Designing a minibinder against a Streptomyces ACT domain-containing protein

A glutamate on a helix stands out at this site, a negative charge just past a run of two leucines and a proline. It belongs to the target, an ACT domain-containing protein from Streptomyces, which a 78-residue minibinder meets mainly with its strands. None of these binders has been made or tested, so all structures and binding effects are predictions.

Target sequence: MGTGKRQRLRVLSSRLMVELLPEEAVASALTRAWWALVRGPEGLTVIHEVPDAADPTGAVELWAGLYGENAHELDVPGMLVALLEPLGHAGVPVFVASTFDSDVVLVPVARFEDAERALKAAGHEVVGGH

Starting binder: MIEVYIYQFDPDTLLVRVRSDDRVRPAAAYRRPDGSIRLFDRRDTLSPELRARVEAIVRRAFADEPFDPGSLRRYELQ

In silico complex, binder last:
Amino acid sequence: MGTGKRQRLRVLSSRLMVELLPEEAVASALTRAWWALVRGPEGLTVIHEVPDAADPTGAVELWAGLYGENAHELDVPGMLVALLEPLGHAGVPVFVASTFDSDVVLVPVARFEDAERALKAAGHEVVGGH
Amino acid sequence: MIEVYIYQFDPDTLLVRVRSDDRVRPAAAYRRPDGSIRLFDRRDTLSPELRARVEAIVRRAFADEPFDPGSLRRYELQ
């Protein structure tokens, strides 16, 4: 059961946070290194890069971003599901934001090794993950 | 013991995490242009007493004026 949807995933150099803010905070959110701003019924969902200041306490959940590159893959239907299915089977939580040409898939930093293993076992390349 | 972590998102927005035992409750605080401060706890997870204490901490964090962007401050509740 092969698939032609194997991808090269680049691990983003910055860690990410996912936040829920009230909609009136949109102007503040625009001043940050944001990846996504999504207005939903609950409020404003913000995905943003965390500066290199450490979170030594572990109190704030950080996410690693995996961005699909299409250097060797055709732009075909099911590209996102090809990433999410192995992560789901591995029990890895995800958050997703799509761009015009690709997707960024977020996994908890604490689960990154599990995620990397599951994606590689599914035939994907994962680069930059240290 | 209850701990409150505040991450400086920007000068007028703080990300708030209230930790007790193994549970972390997320919230946000923002300062409106008129100077008023709002604590946003969409899931309504903070009891009225805890909310009041967290609000006091948030007011103090805003009054201390900006700490390093991206830094985290820790407060203990008794």
């Amino acid at each position: 059961m092969g698939t032609g949807k194997r991808q090269r995933l680049r691990v983003l150099s910055s860690r990410l946070m996912v936040e829920l803010l009230p909609e009136e905070a949109v102007a503040s959110a625009l001043t940050r290194a944001w990846w996504a701003l999504v207005r939903g019924p609950e409020g404003l969902t913000v995905i943003h890069e965390v500066p290199d200041a450490a979170d030594p306490t572990g109190a704030v959940e950080l996410w690693a971003g995996l961005y699909g590159e299409n250097a060797h893959e055709l732009d075909v239907p099911g590209m996102l599901v090809a990433l999410l299915e192995p992560l789901g089977h591995a029990g890895v939580p995800v958050f997703v934001a799509s761009t015009f040409d690709s997707d960024v898939v977020l996994v908890p930093v604490a689960r990154f090794e599990d995620a990397e293993r599951a994606l590689k076992a599914a035939g994907h390349e994962v680069v930059g993950g240290h | 013991m209850i701990e409150v972590y505040i991450y400086q998102f920007d000068p007028d927005t703080l990300l708030v995490r209230v930790r007790s035992d193994d549970r972390v409750r997320p919230a946000a605080a923002y300062r409106r242009p008129d100077g008023s401060i709002r604590l946003f706890d969409r899931r309504d997870t903070l009891s009225p007493e805890l909310r009041a204490r967290v609000e006091a901490i948030v007011r103090r964090a805003f009054a201390d004026e900006p700490f390093d962007p991206g830094s985290l401050r820790r407060y203990e509740l008794q």

The first step makes two changes in the binder's first strand, Y5→W and F9→Y, and the predicted effect is neutral. Tryptophan lies against target T57 and A59 as tyrosine did. The new Y9 keeps the same neighbours, including target L21 and H48, and the backbone hydrogen bond to target R32. These aromatics seem to do equivalent jobs, and the starting sequence remains the working design.

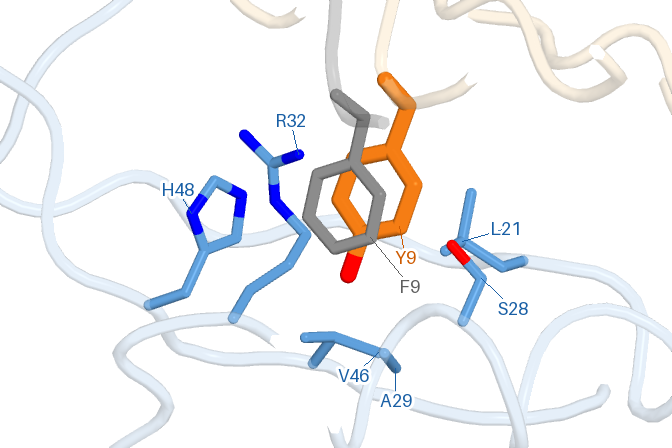
F9→Y near target L21, R32 and H48, with the old side chain gray, the new one orange and target residues blue. Dashes in these pictures mark polar contacts in a single prediction; a bond that most other predictions lack is treated as absent in the text.

Y7→M, on the same strand, is predicted to stabilize the complex. Tyrosine touched target M17 and V50, whereas methionine touches only M17. A flexible, nonpolar side chain may settle more easily there, though the contacts alone don't explain the gain. The change is kept.

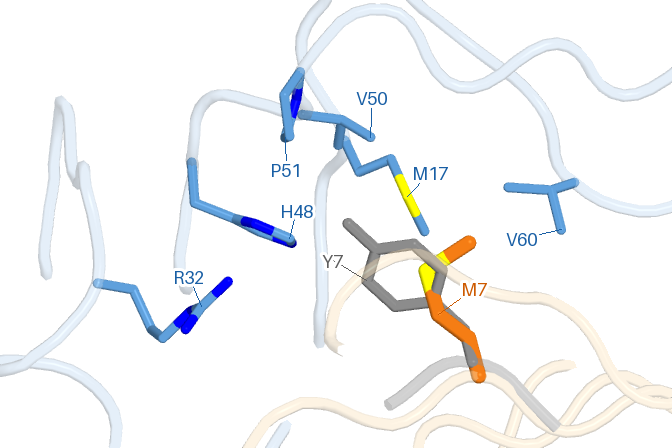
Y7→M beside target M17, H48 and V50.

In the second strand, T13→I and L15→A together have a positive predicted effect. Threonine's hydrogen bond to target S28 gives way to isoleucine packing against L21, S28 and A29, while alanine largely withdraws from target E19. Covering a nonpolar patch could help, as could taking a leucine away from a carboxylate, but the two cannot be separated. Both join the working design.

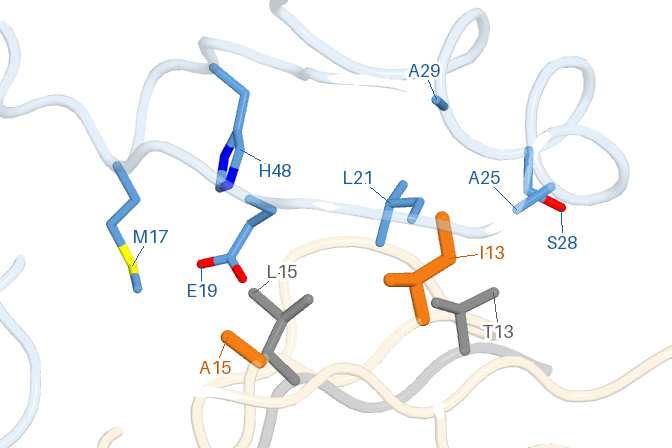
T13→I and L15→A facing target E19, L21, S28 and A29.

The loop change R42→M is predicted to destabilize the complex. Arginine lay against target L20 and E42; methionine keeps L20 but exchanges E42 for P22. A positive side chain probably suits the neighbourhood of that glutamate better, even without a salt bridge, and the binder keeps R42.

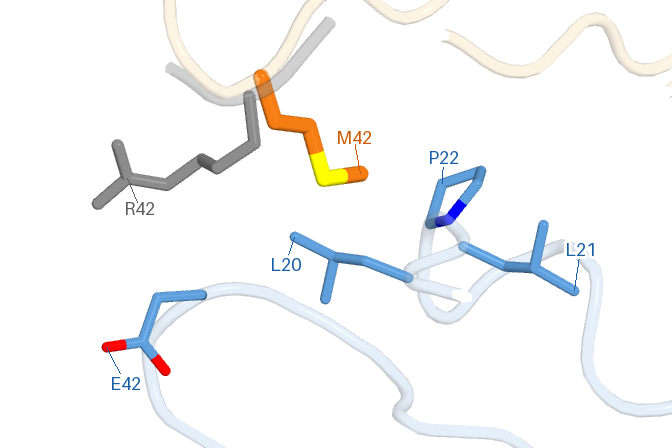
R42→M near target L20, P22 and E42.

Pairing D10→S in the first strand with R51→A in the helix leaves predicted binding about the same. Serine still touches target R32 but gives up aspartate's salt bridge to it and the hydrogen bond to target T31. Binder position 51 has no lasting contact either way. Extra packing by binder F9 may offset the losses. Neither change is adopted.

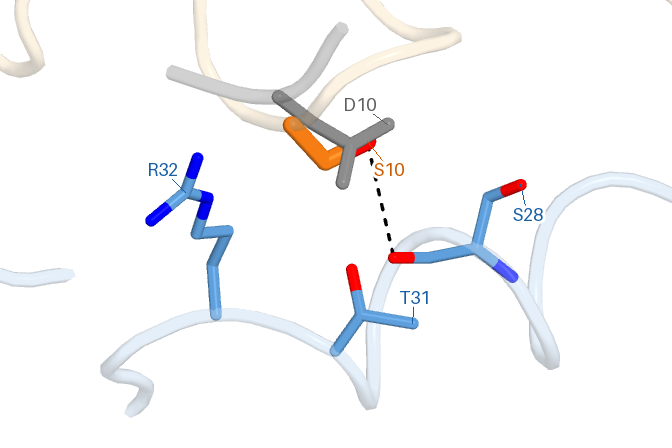
D10→S beside target S28, T31 and R32.

Next come F9→R and, in the fourth strand, R38→S, with a negative predicted effect. Position 9 loses target E19, H48 and the backbone bond to target R32, reaching V50 instead. Serine is too short to replace arginine's packing on target P22 or its salt bridge to E24, the helix glutamate. Either loss could be responsible, and both changes are dropped.

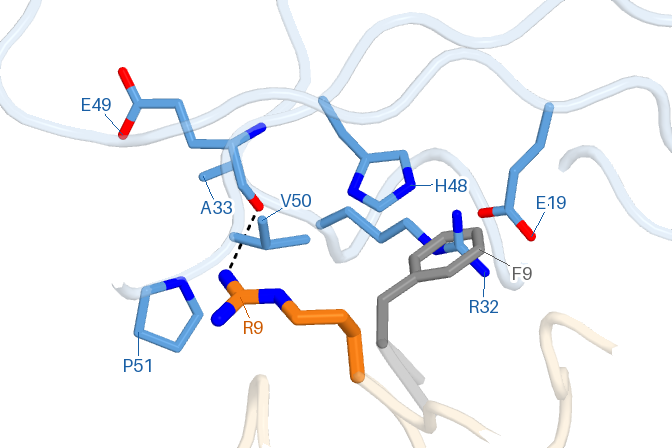
F9→R among target E19, R32, H48 and V50.

Y5→L with Y30→N, the latter in the third strand, is predicted to destabilize the complex greatly. Leucine trades target T57 for V60 while keeping A59. Asparagine only grazes target E24, where tyrosine had bonded to the backbone and covered both E24 and A25. The whole binder also shifts, suggesting that one or both rings help to seat it. The working design is unchanged.

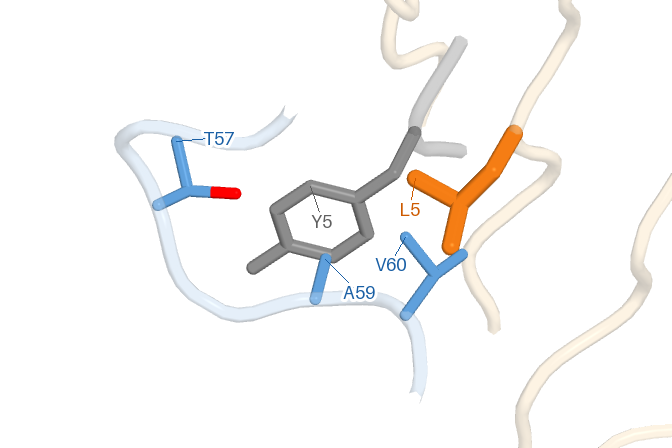
Y5→L near target T57, A59 and V60.

For M7→Y combined with D10→N, the predicted effect is positive. Tyrosine rests against target H48, V50 and P51, where methionine had most recently met M17, V50 and V60. Asparagine gives up the salt bridge to target R32 and the bond to T31, but hydrogen bonds to the backbone of target S28. Since methionine beat tyrosine earlier, either asparagine supplies the gain or the preference at position 7 depends on its neighbours. Both changes are carried forward.

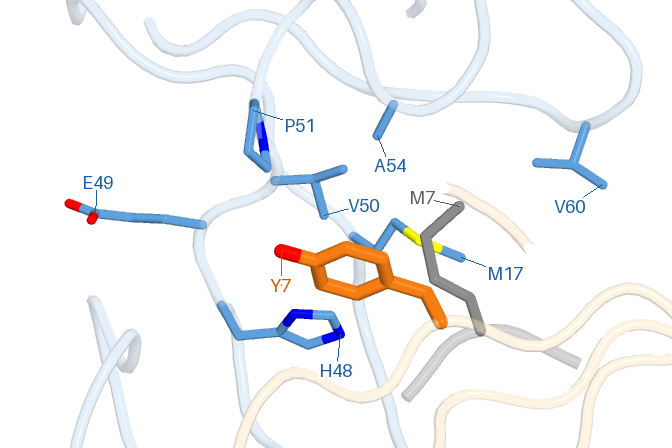
M7→Y beside target M17, H48, V50 and P51.

L77→I, in the fifth strand, makes no appreciable difference to the prediction. Neither side chain stays in contact with the target, so moving the branch point presumably matters little to the interface. The binder retains leucine.

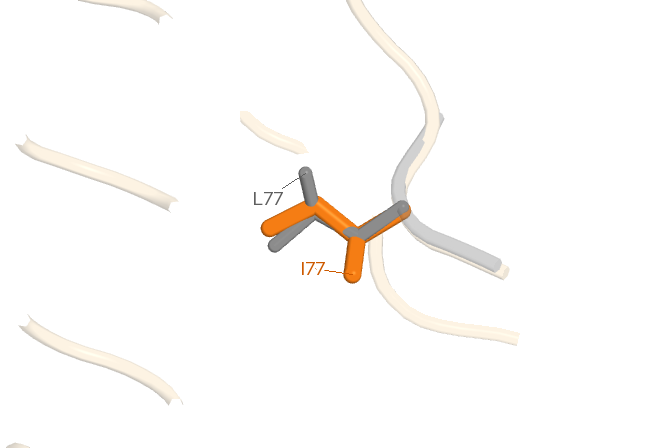
L77→I, with no target residue near enough to draw.

The following step combines P26→R in the third strand with L72→I in a loop, and its predicted effect is negative. Arginine forms a salt bridge with target E61, where proline had no steady partner. Isoleucine keeps leucine's packing on target D55 and V60 but loses a backbone-to-backbone hydrogen bond with A54. This step alone cannot assign the blame, and the pair is set aside.

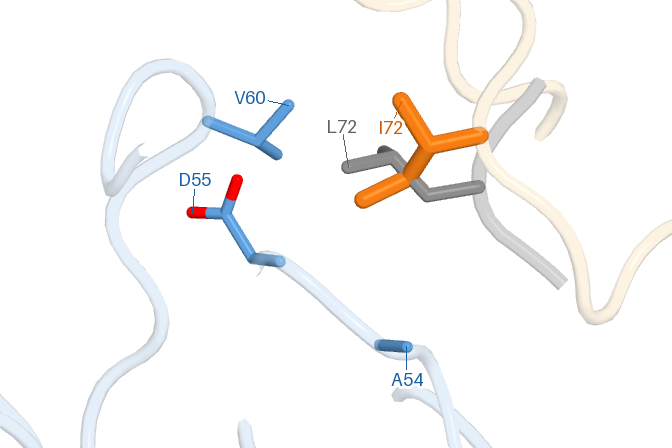
L72→I against target A54, D55 and V60.

By itself, L72→I is predicted to destabilize the complex. The hydrogen bond to target A54 disappears again while the packing on D55 and V60 survives. Isoleucine branches right beside the backbone, which may keep the loop from taking the shape that bond needs. Leucine stays.

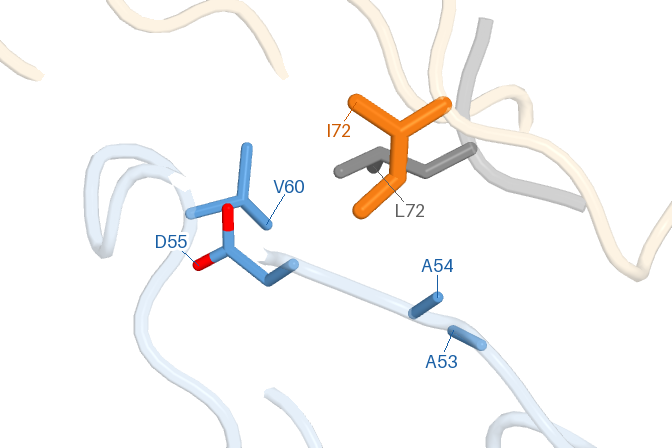
L72→I near target A53, A54, D55 and V60.

P26→R alone has a negative predicted effect too. The salt bridge to target E61 forms, but binder Y7 leaves target H48 and P51, and binder F9 loses its backbone bond to target R32. The added charge pair seems to come at the expense of the first strand's fit, so proline is retained.

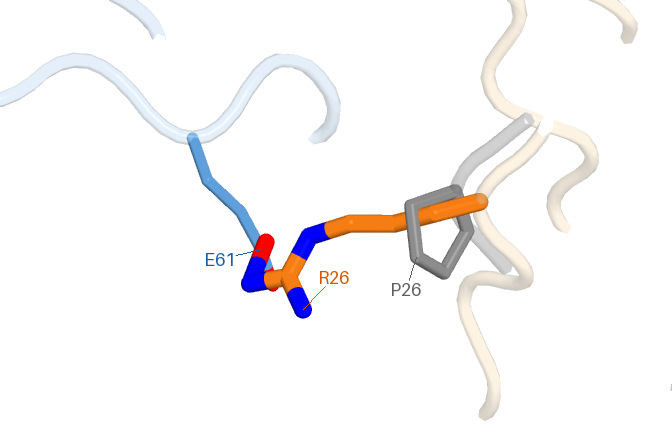
P26→R beside target E61.

Changing the binder by R32→I in the third strand and S71→V in a loop gives a strongly negative predicted effect. Isoleucine still touches target E24 but cannot make arginine's salt bridge, and valine loses serine's faint contact with target A54. The missing charge pair is the likelier cause, although it is not isolated. Neither change is kept.

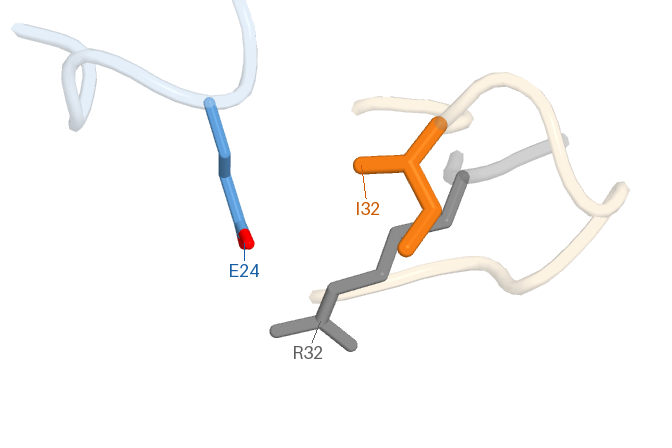
Binder R32→I next to target E24.

R38→E together with the loop change G70→P is predicted to destabilize the complex. Glutamate puts a negative charge close to target E24, replacing a salt bridge with likely repulsion. Proline loses glycine's glancing contact with target A53 and A54 and may also constrain the loop. Both could contribute, and the working design stands.

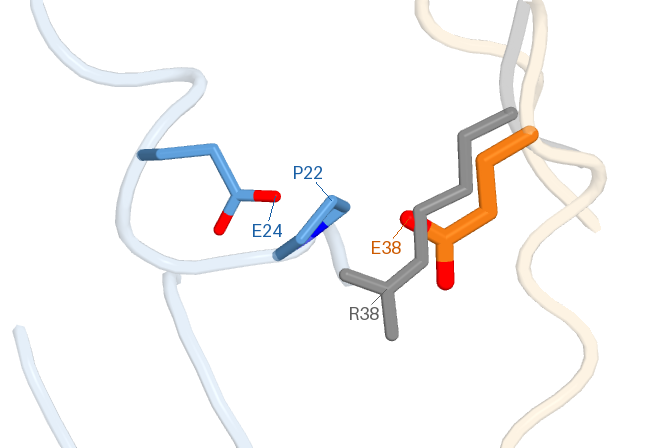
R38→E near target P22 and E24.

With F67→Y and P69→R, both in that loop, the predicted effect is large and negative. Both original residues leaned on target R32. Tyrosine keeps that contact and adds a hydrogen bond, but the new arginine finds no steady partner, perhaps because two positive charges avoid each other. The added bond does not rescue the pair, which is discarded.

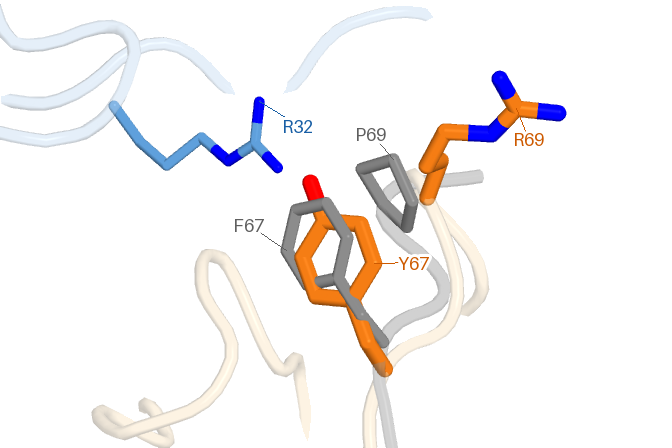
F67→Y and P69→R around target R32.

When F9→K accompanies F67→Y, the predicted effect is negative. Lysine hydrogen bonds to the backbone of target A29, T31 and R32 and still touches H48, but abandons the ring's packing on A33 and V46. This time binder Y67 has no lasting contact. Polar bonds may be poor payment for placing a charge in a largely nonpolar recess, though the loop change could also matter. Both phenylalanines remain.

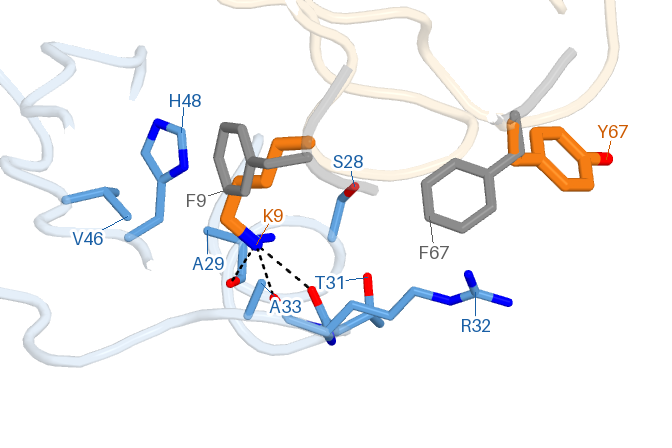
F9→K and F67→Y with target A29, T31, R32, V46 and H48.

Replacing two rings, F40→L in the fourth strand and F67→L, is predicted to destabilize the complex severely. L40 reaches target L20 and L21 but no longer P22, and L67 falls away from target R32. Leucine is still hydrophobic, so the breadth of a ring probably counts at one or both positions. The changes are not taken up.

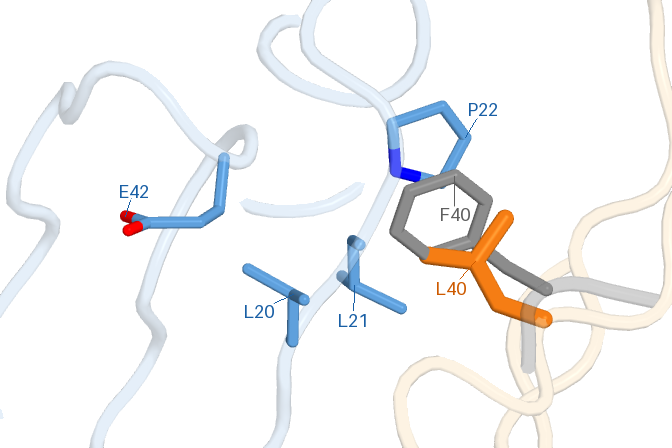
F40→L over target L20, L21 and P22.

F40→N with L72→I has a negative predicted effect. Asparagine bonds to the backbone of target L20 and touches P22, but gives up the packing on both target leucines. Isoleucine once more loses the bond to target A54. Because L72→I is unfavourable alone, the asparagine's own effect is uncertain. Neither is adopted.

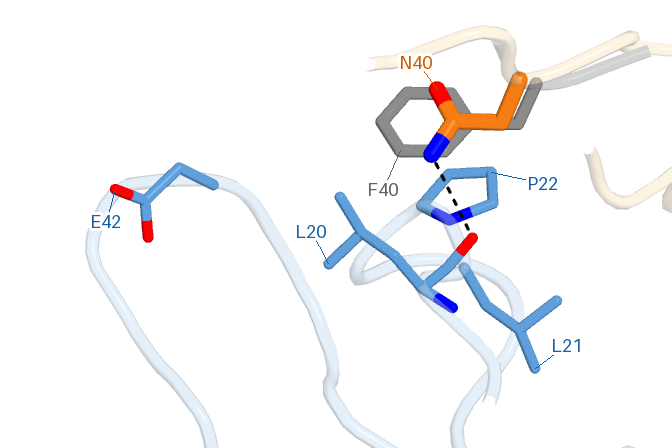
F40→N beside target L20, L21 and P22.

The best design overall therefore carries D10→N, T13→I and L15→A, with position 7 back at its original tyrosine. It is predicted to form a far more stable complex than the starting binder, and its interface is modelled with confidence.

Final binder: MIEVYIYQFNPDILAVRVRSDDRVRPAAAYRRPDGSIRLFDRRDTLSPELRARVEAIVRRAFADEPFDPGSLRRYELQ

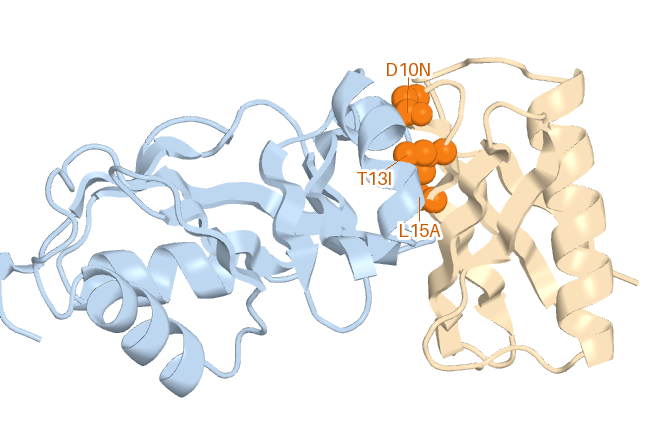
The final complex, with the target pale blue, the binder pale orange and side chains that differ from the start as orange spheres.

The predictions favor a binder that covers the target's nonpolar patches with well-fitted side chains. That means an aromatic ring at binder position 9 against target A33, V46 and H48, and phenylalanine at 40 over target L20, L21 and P22. Isoleucine at binder 13 is favored together with a small alanine at 15, and tyrosine at 7 together with asparagine at 10. An aromatic at binder 5 and the F67 and P69 pair against target R32 also appear worth keeping, although that evidence comes from paired changes.

Around target E24, the predictions favor binder arginines at 32 and 38 with tyrosine at 30, again judging from pairs. Single changes support binder R42 near target E42, proline at 26, and leucine at 72 with its backbone bond to target A54. The modelled results argue against a negative charge facing target E24, a positive charge at binder 9, smaller replacements for the interface rings, and new polar bonds that come at the cost of existing packing.